# Mutating a nanobody against a DUF4189 protein

The surface that this nanobody covers is mostly helical, with a strand tyrosine at one edge and loops at another. It belongs to a DUF4189 domain-containing protein from Thiotrichales, and it mixes nonpolar groups from threonine, valine and leucine with polar amides and acidic glutamates.

Target sequence: MQTITRITLLLASTISLTTTFISTAYAGDLYGAIAYSQAERVYGYSYNYNSRGEAETVALQNCLSRLSNDGSECSVELWFKNSYGALAQGDDGFGTGYGQYKQEAQLQALEKCQQYTTNCDIIETIGTD

Starting nanobody: EVQLVESGGGLVQAGGSLRLFCAASGFTVSSYTIAWLRQAPGKRREWVALIFDSGSTSYADSVKDRFTISRDNAKNTVSLQMNSLKPEDTAIYFCARYQDVRIALWGQGTQVTVSS

A model of the two together, with the target as the first chain:
């Protein structure tokens, strides 16, 4: 979500030295990602990266570093921008979700997890700053 | 033609420092994500440090604040400065190039042994 601070209309003559209005500036987009291995039930995540590709690369490498078996795989399951991501895990599956707020991301992750399995719990929640 | 060659490995005492180098040929290092990974005996390879084409860097938690990855575009090399070395840093260290989010090219590796 972008929050645009309104250009404040100031009618005071004391701002006459330059013809500048201060436009809203915001930081560049910040990315995160979650990678998961269903076979080994491990995960990796990333946040506050400057591009989707960087975020996905770090999340994947963190997941791969937690594998015990050379034949097992991790996959990037979620990327998110300027928001929260969450991972839910159940008995035989998982779910991911994202949203502007932690609770939104978590509910989405639980709903997706519950479509495939039981006993779903949030095991990770991450946000960009 | 396209190649990564690591150098600078060796034996070092715990607490010491070592600098590894990765020389690239056949491509420009600044156009790719380059990583250092390591593999200890009997263990899986794990990533250590990444430098993205943008110049941004990322580190595994186990080496954060002790290791520094850097790039010399004029020499077409990537290096890894390793400080405050511990016996658990003993491994073969590999330089690697990514294609997208996955590694597509590996160096041969250089041995680092940290003695107590």
């Amino acid at each position: 979500m972008q929050t645009i601070t309104r250009i404040t209309l100031l009618l005071a003559s004391t701002i006459s030295l330059t013809t500048t209005f201060i436009s809203t500036a915001y930081a560049g987009d910040l990315y995160g990602a979650i990678a998961y291995s269903q076979a080994e039930r491990v995960y990796g995540y990333s946040y506050n990266y400057n591009s989707r590709g960087e975020a996905e690369t770090v999340a994947l490498q963190n997941c791969l570093s937690r594998l015990s078996n050379d034949g097992s795989e991790c996959s990037v399951e979620l990327w998110f921008k300027n928001s929260y991501g969450a991972l839910a895990q159940g008995d035989d599956g998982f779910g991911t979700g994202y949203g502007q707020y932690k609770q939104e991301a978590q509910l989405q992750a639980l709903e997706k997890c519950q479509q495939y399995t039981t006993n779903c719990d949030i095991i990770e929640t991450i946000g960009t700053d | 033609e396209v190649q990564l060659v690591e150098s600078g490995g060796g034996l070092v005492q715990a607490g010491g420092s070592l600098r590894l180098f990765c020389a690239a040929s056949g491509f420009t290092v600044s156009s790719y994500t380059i990583a250092w990974l390591r593999q200890a005996p009997g263990k899986r390879r794990e990533w250590v440090a990444l430098i993205f084409d943008s110049g941004s860097t990322s580190y595994a938690d186990s080496v954060k604040d002790r290791f520094t990855i850097s790039r010399d575009n004029a020499k077409n090399t990537v290096s890894l400065q390793m400080n405050s070395l511990k016996p658990e840093d003993t491994a073969i260290y590999f330089c690697a190039r990514y294609q997208d989010v996955r590694i597509a090219l590996w160096g041969q590796g250089t041995q680092v042994t940290v003695s107590s």

Residues are numbered sequentially along each chain, not by an antibody scheme. Every structure and outcome here is a computed prediction, with nothing measured in a laboratory.

At the start, the binder's CDR2 lies against target Y49, E54, T57 and V58, while CDR3 follows the helix from E56 to Q61 and reaches loop residues E73 and C74. From the binder's framework, W47 meets target Q61 and N62, and R44 meets S65, L67 and S68. Each trial is built on and compared with the best design so far, called the reference.

## Trial 1: F52K and V101Y

If we introduce F52K in CDR2 and V101Y in CDR3, the prediction is much looser binding. In the reference, binder F52 rests on target E54, T57 and V58, and binder V101 on target E56, T57 and L60. The variant cannot be placed reliably, so its contacts are unknown. Either the new charge or the added bulk could disturb the packing, and this trial cannot separate them. Neither mutation is kept.

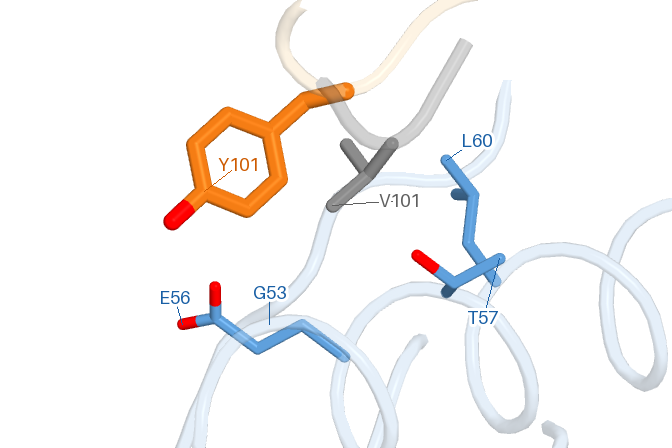
V101Y overlaid on the reference pose, with the old side chain gray, the new one orange and target G53, E56, T57 and L60 blue. Only one of the repeated predictions is pictured each time, with dashes for its possible hydrogen bonds; some don't hold up in repeat predictions, and the text doesn't count them.

## Trial 2: F52G

F52G is flagged for a large loss of predicted affinity. Glycine has no side chain to replace the ring that covers target E54, T57 and V58, and no dependable binding arrangement emerges. Lost packing is a likely cause, perhaps compounded by a more flexible CDR2. The reference keeps F52.

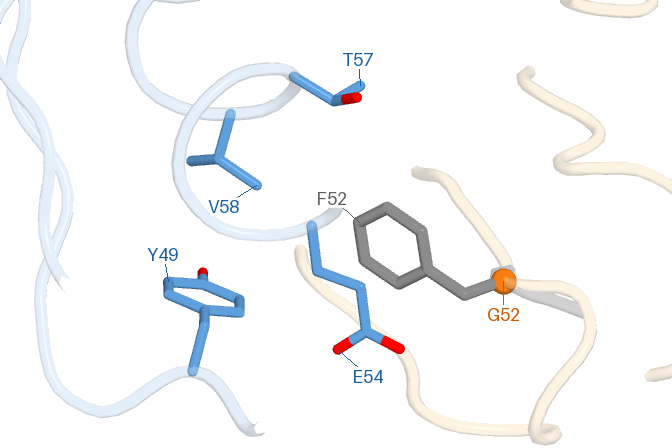
F52G overlaid on the reference pose, near target Y49, E54, T57 and V58.

## Trial 3: Y98R

The binder is altered by Y98R in CDR3, and its modelled grip is greatly loosened. The tyrosine lies against target T57 and Q61 and hydrogen-bonds to Q61. Arginine can donate hydrogen bonds too, but it brings a flexible, charged chain to two neutral partners. That mismatch may explain the loss, although the variant's position is too uncertain to show it. The mutation is dropped.

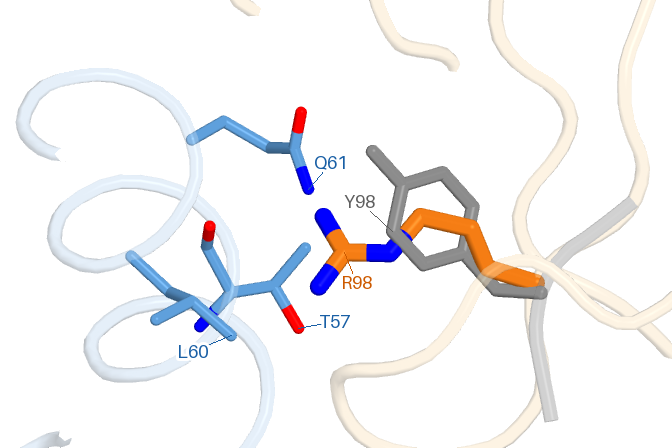
Y98R overlaid on the reference pose, near target T57, L60 and Q61.

## Trial 4: Y98S

Y98S gives a much worse predicted binder. Serine retains a hydroxyl but is probably too short to reach target T57 and Q61 as tyrosine does, and the complex is no longer modelled with confidence. A hydroxyl without the ring appears insufficient, so the reference stands.

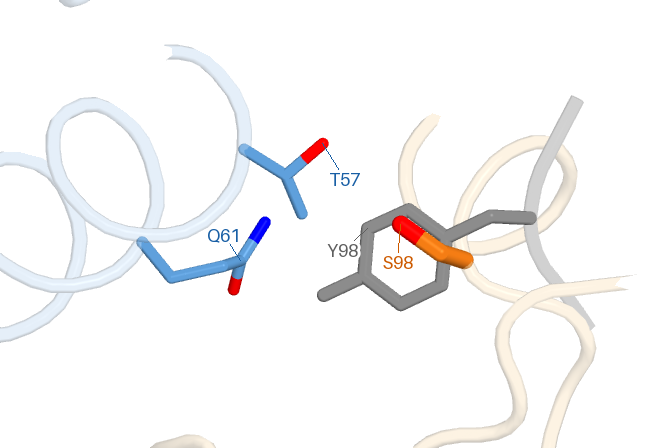
Y98S overlaid on the reference pose, near target T57 and Q61.

## Trial 5: Y98K

If we introduce Y98K, we can expect far looser binding. Lysine has the length that serine lacks, but it offers target T57 and Q61 no flat face and carries a charge that is costly to bury. Its contacts cannot be assigned, and it is not kept. The replacements so far suggest that the ring matters here.

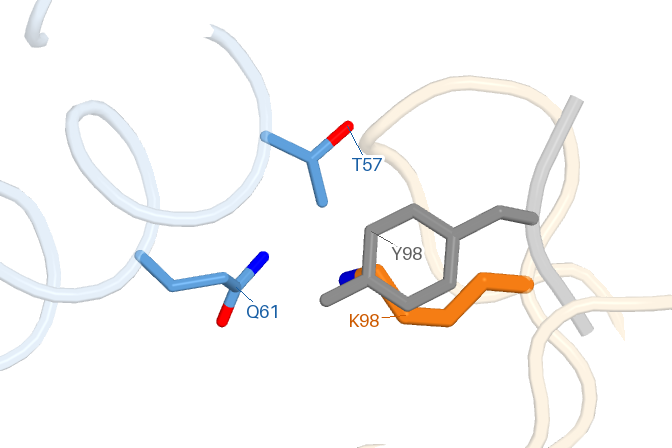
Y98K beside target T57 and Q61.

## Trial 6: R102S

The flag on R102S, in CDR3, is a large computed affinity loss. The arginine leans on target L60, forms a salt bridge with E73 and hydrogen-bonds to the backbone of C74. Short, neutral serine is unlikely to span helix and loop in this way, and the variant has no trustworthy placement. The binder retains R102.

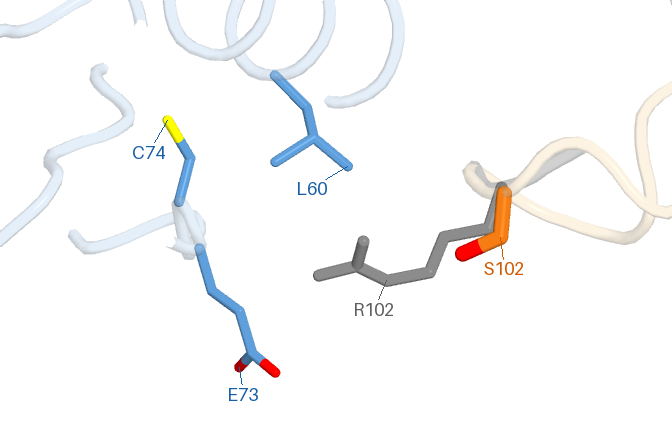
R102S beside target L60, E73 and C74.

## Trial 7: V101L

Altering the binder by V101L sharply loosens its predicted grip. Valine fits against target E56, T57 and L60, whereas the leucine variant finds no convincing fit. Both side chains are nonpolar, so leucine's longer reach or different branching is the likely problem. A tight space would also be consistent with the trial that included V101Y. Valine stays.

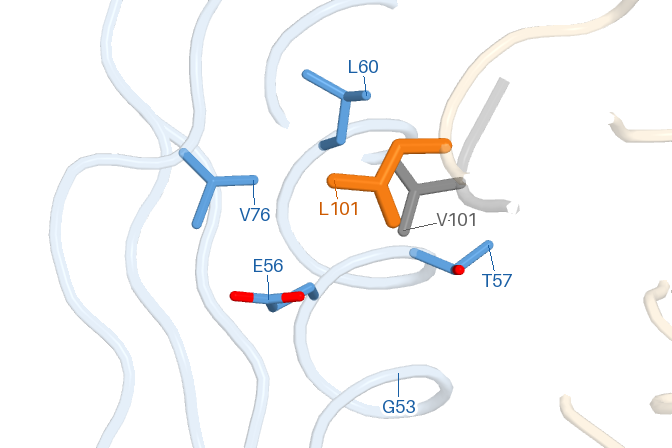
V101L beside target G53, E56, T57, L60 and V76.

## Trial 8: F52L

F52L: a worse binder, by prediction. Leucine preserves nonpolar character where the ring meets target E54, T57 and V58, but its own contacts remain uncertain. The loss is milder than with glycine, suggesting that an aliphatic side chain replaces part of what the broad ring supplies. The reference is unchanged.

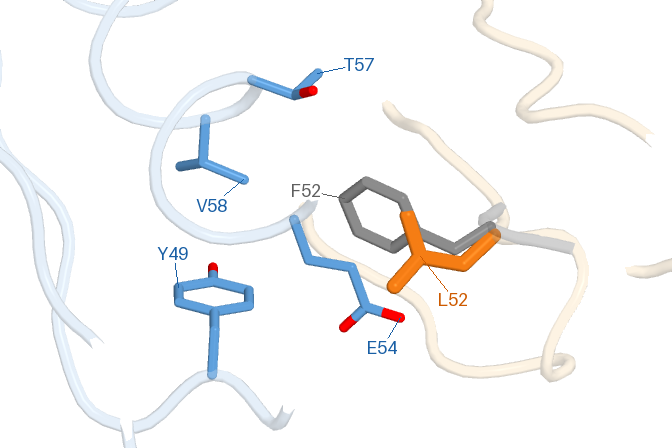
F52L overlaid on the reference pose, near target Y49, E54, T57 and V58.

## Trial 9: S58D

If we introduce S58D in CDR2, the modelled binding is looser. The serine touches target Y49 and hydrogen-bonds to it, while the aspartate variant cannot be positioned with confidence. A carboxylate may be unwelcome against an aromatic ring on an already acidic surface. The mutation is set aside.

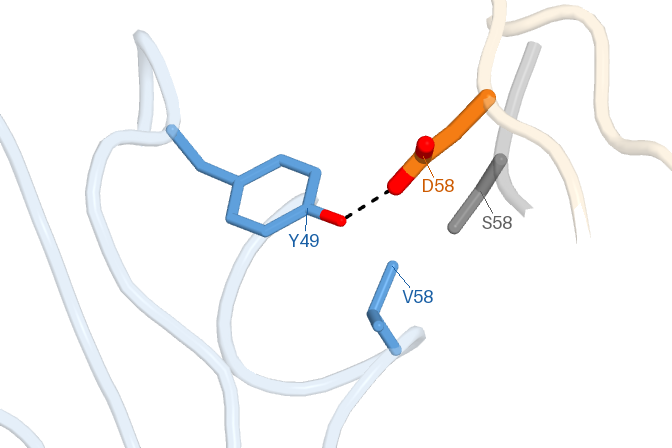
S58D beside target Y49 and V58.

## Trial 10: Y98F

Y98F is flagged for a gain in predicted affinity. Phenylalanine keeps the packing against target T57 and Q61 and gives up the hydrogen bond to Q61. Together with the arginine, serine and lysine results, this points to the ring as the useful part. The hydroxyl's bond may not repay the cost of removing it from water. The Y98F design becomes the reference.

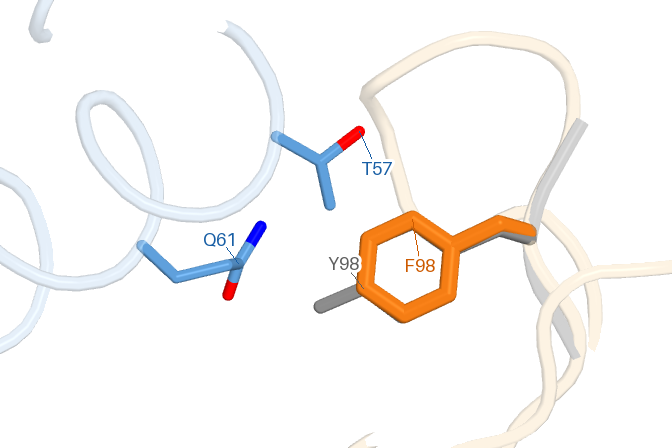
Y98F beside target T57 and Q61.

## Trial 11: I103T

The binder is altered by I103T in CDR3, and its computed grip becomes far weaker. The isoleucine only grazes target Q61, and the threonine variant yields no reliable complex. Direct contacts do not explain so large an effect, though isoleucine may help support the shape of CDR3. The reference keeps I103.

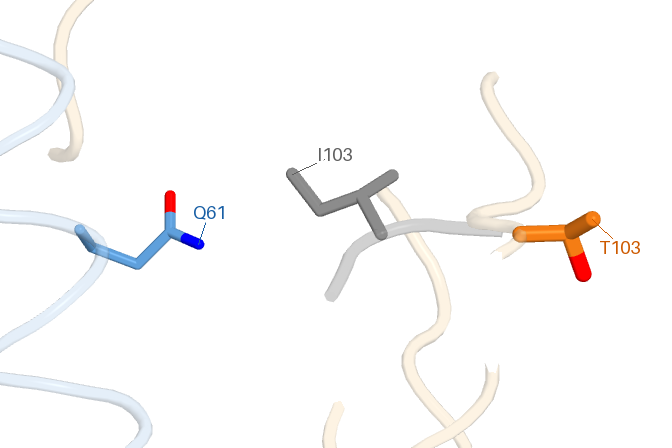
I103T overlaid on the reference pose, near target Q61.

## Trial 12: S58A and D100G

S58A in CDR2 with D100G in CDR3: a better predicted binder. Alanine still rests on target Y49, without serine's hydrogen bond. Binder position 100 only brushes target T57, before and after. Alanine may be easier to bury, while glycine may ease the loop's turn or help by removing a negative charge near an acidic target. Neither can be credited alone, and both enter the reference.

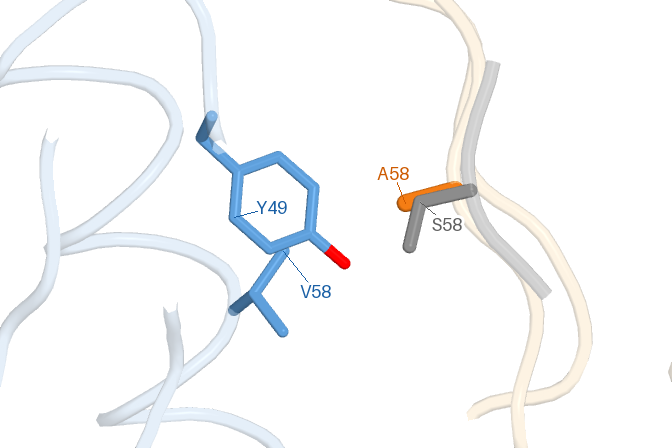
S58A beside target Y49 and V58.

## Trial 13: L50I

If we introduce L50I in CDR2, the prediction is tighter binding. Leucine presses on target T57, whereas isoleucine makes only light contact with target T57 and V58. Elsewhere, the backbone of binder V101 gains a hydrogen bond to target Q61. The benefit may therefore be indirect, with the changed branching letting CDR3 settle against the helix. L50I is carried forward.

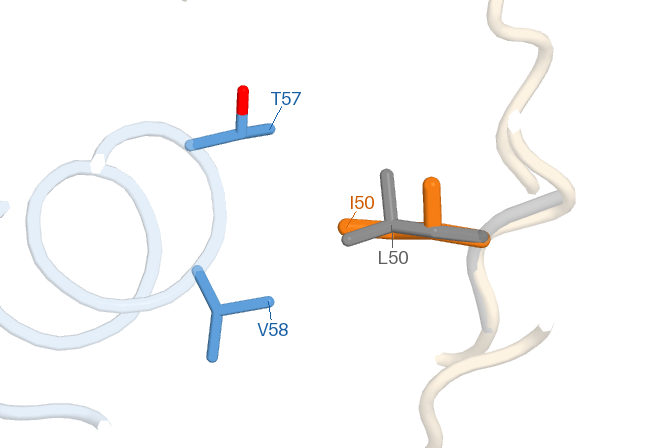
L50I beside target T57 and V58.

## Trial 14: A58F

The flag on A58F is a large drop in expected affinity. The new CDR2 ring keeps alanine's contact with target Y49 and also reaches target E54, but binder W47 loses its packing against target N62. Bulk at this edge plausibly shifts the binder, so that a local gain in contact costs fit elsewhere. The reference keeps alanine.

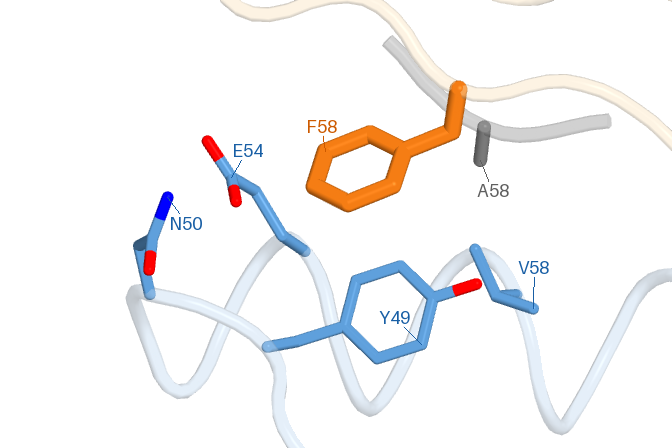
A58F beside target Y49, N50, E54 and V58.

## Trial 15: S54D

Altering the binder by S54D, in CDR2, loosens its predicted grip. Serine hydrogen-bonds to target E54, whereas aspartate sets a negative charge beside that carboxylate. Binder S56 picks up a hydrogen bond to target E54, but this apparently does not offset the repulsion and the lost bond. The mutation is not kept.

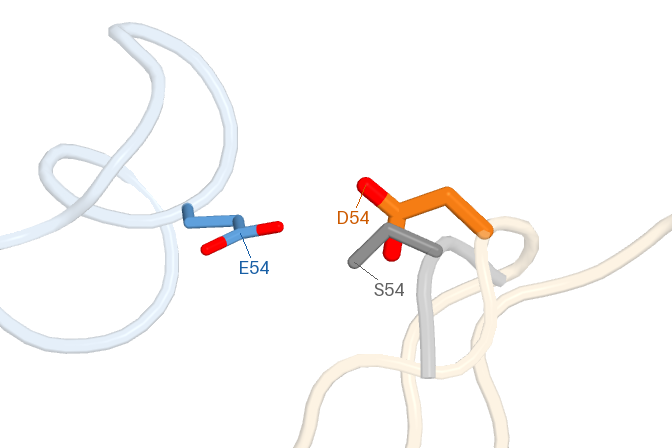
S54D beside target E54.

## The resulting design: L50I, S58A, Y98F and D100G

The best design is the reference established in trial 13. It is predicted to bind far better than the starting nanobody, with moderate confidence in the modelled interface.

Final sequence: EVQLVESGGGLVQAGGSLRLFCAASGFTVSSYTIAWLRQAPGKRREWVAIIFDSGSTAYADSVKDRFTISRDNAKNTVSLQMNSLKPEDTAIYFCARFQGVRIALWGQGTQVTVSS

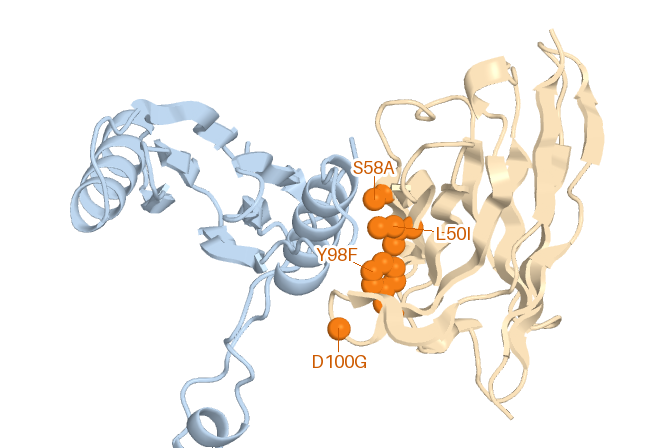
The whole final complex, with the target pale blue, the binder pale orange and the side chains that differ from the start as orange spheres.

## What this target wants from a binder

The predictions favor closely fitted nonpolar side chains around target T57: phenylalanine at binder positions 52 and 98, and compact valine at 101. Polar partners flank this core, with binder S54 bonding to target E54 and binder R102 reaching target E73 and the C74 backbone. Binder framework residues R44 and W47 also carry contacts, although neither is varied here.

The predictions also favor a small, neutral residue at binder position 58 and isoleucine at 50 and 103, where the benefit seems indirect. Binder A58 and G100 are supported only as a pair. The changes to avoid, on this computed evidence, are removing the rings at binder positions 52 and 98, adding bulk at 58 or 101, placing aspartate at 54 or 58, and trading R102 or I103 for a small polar residue.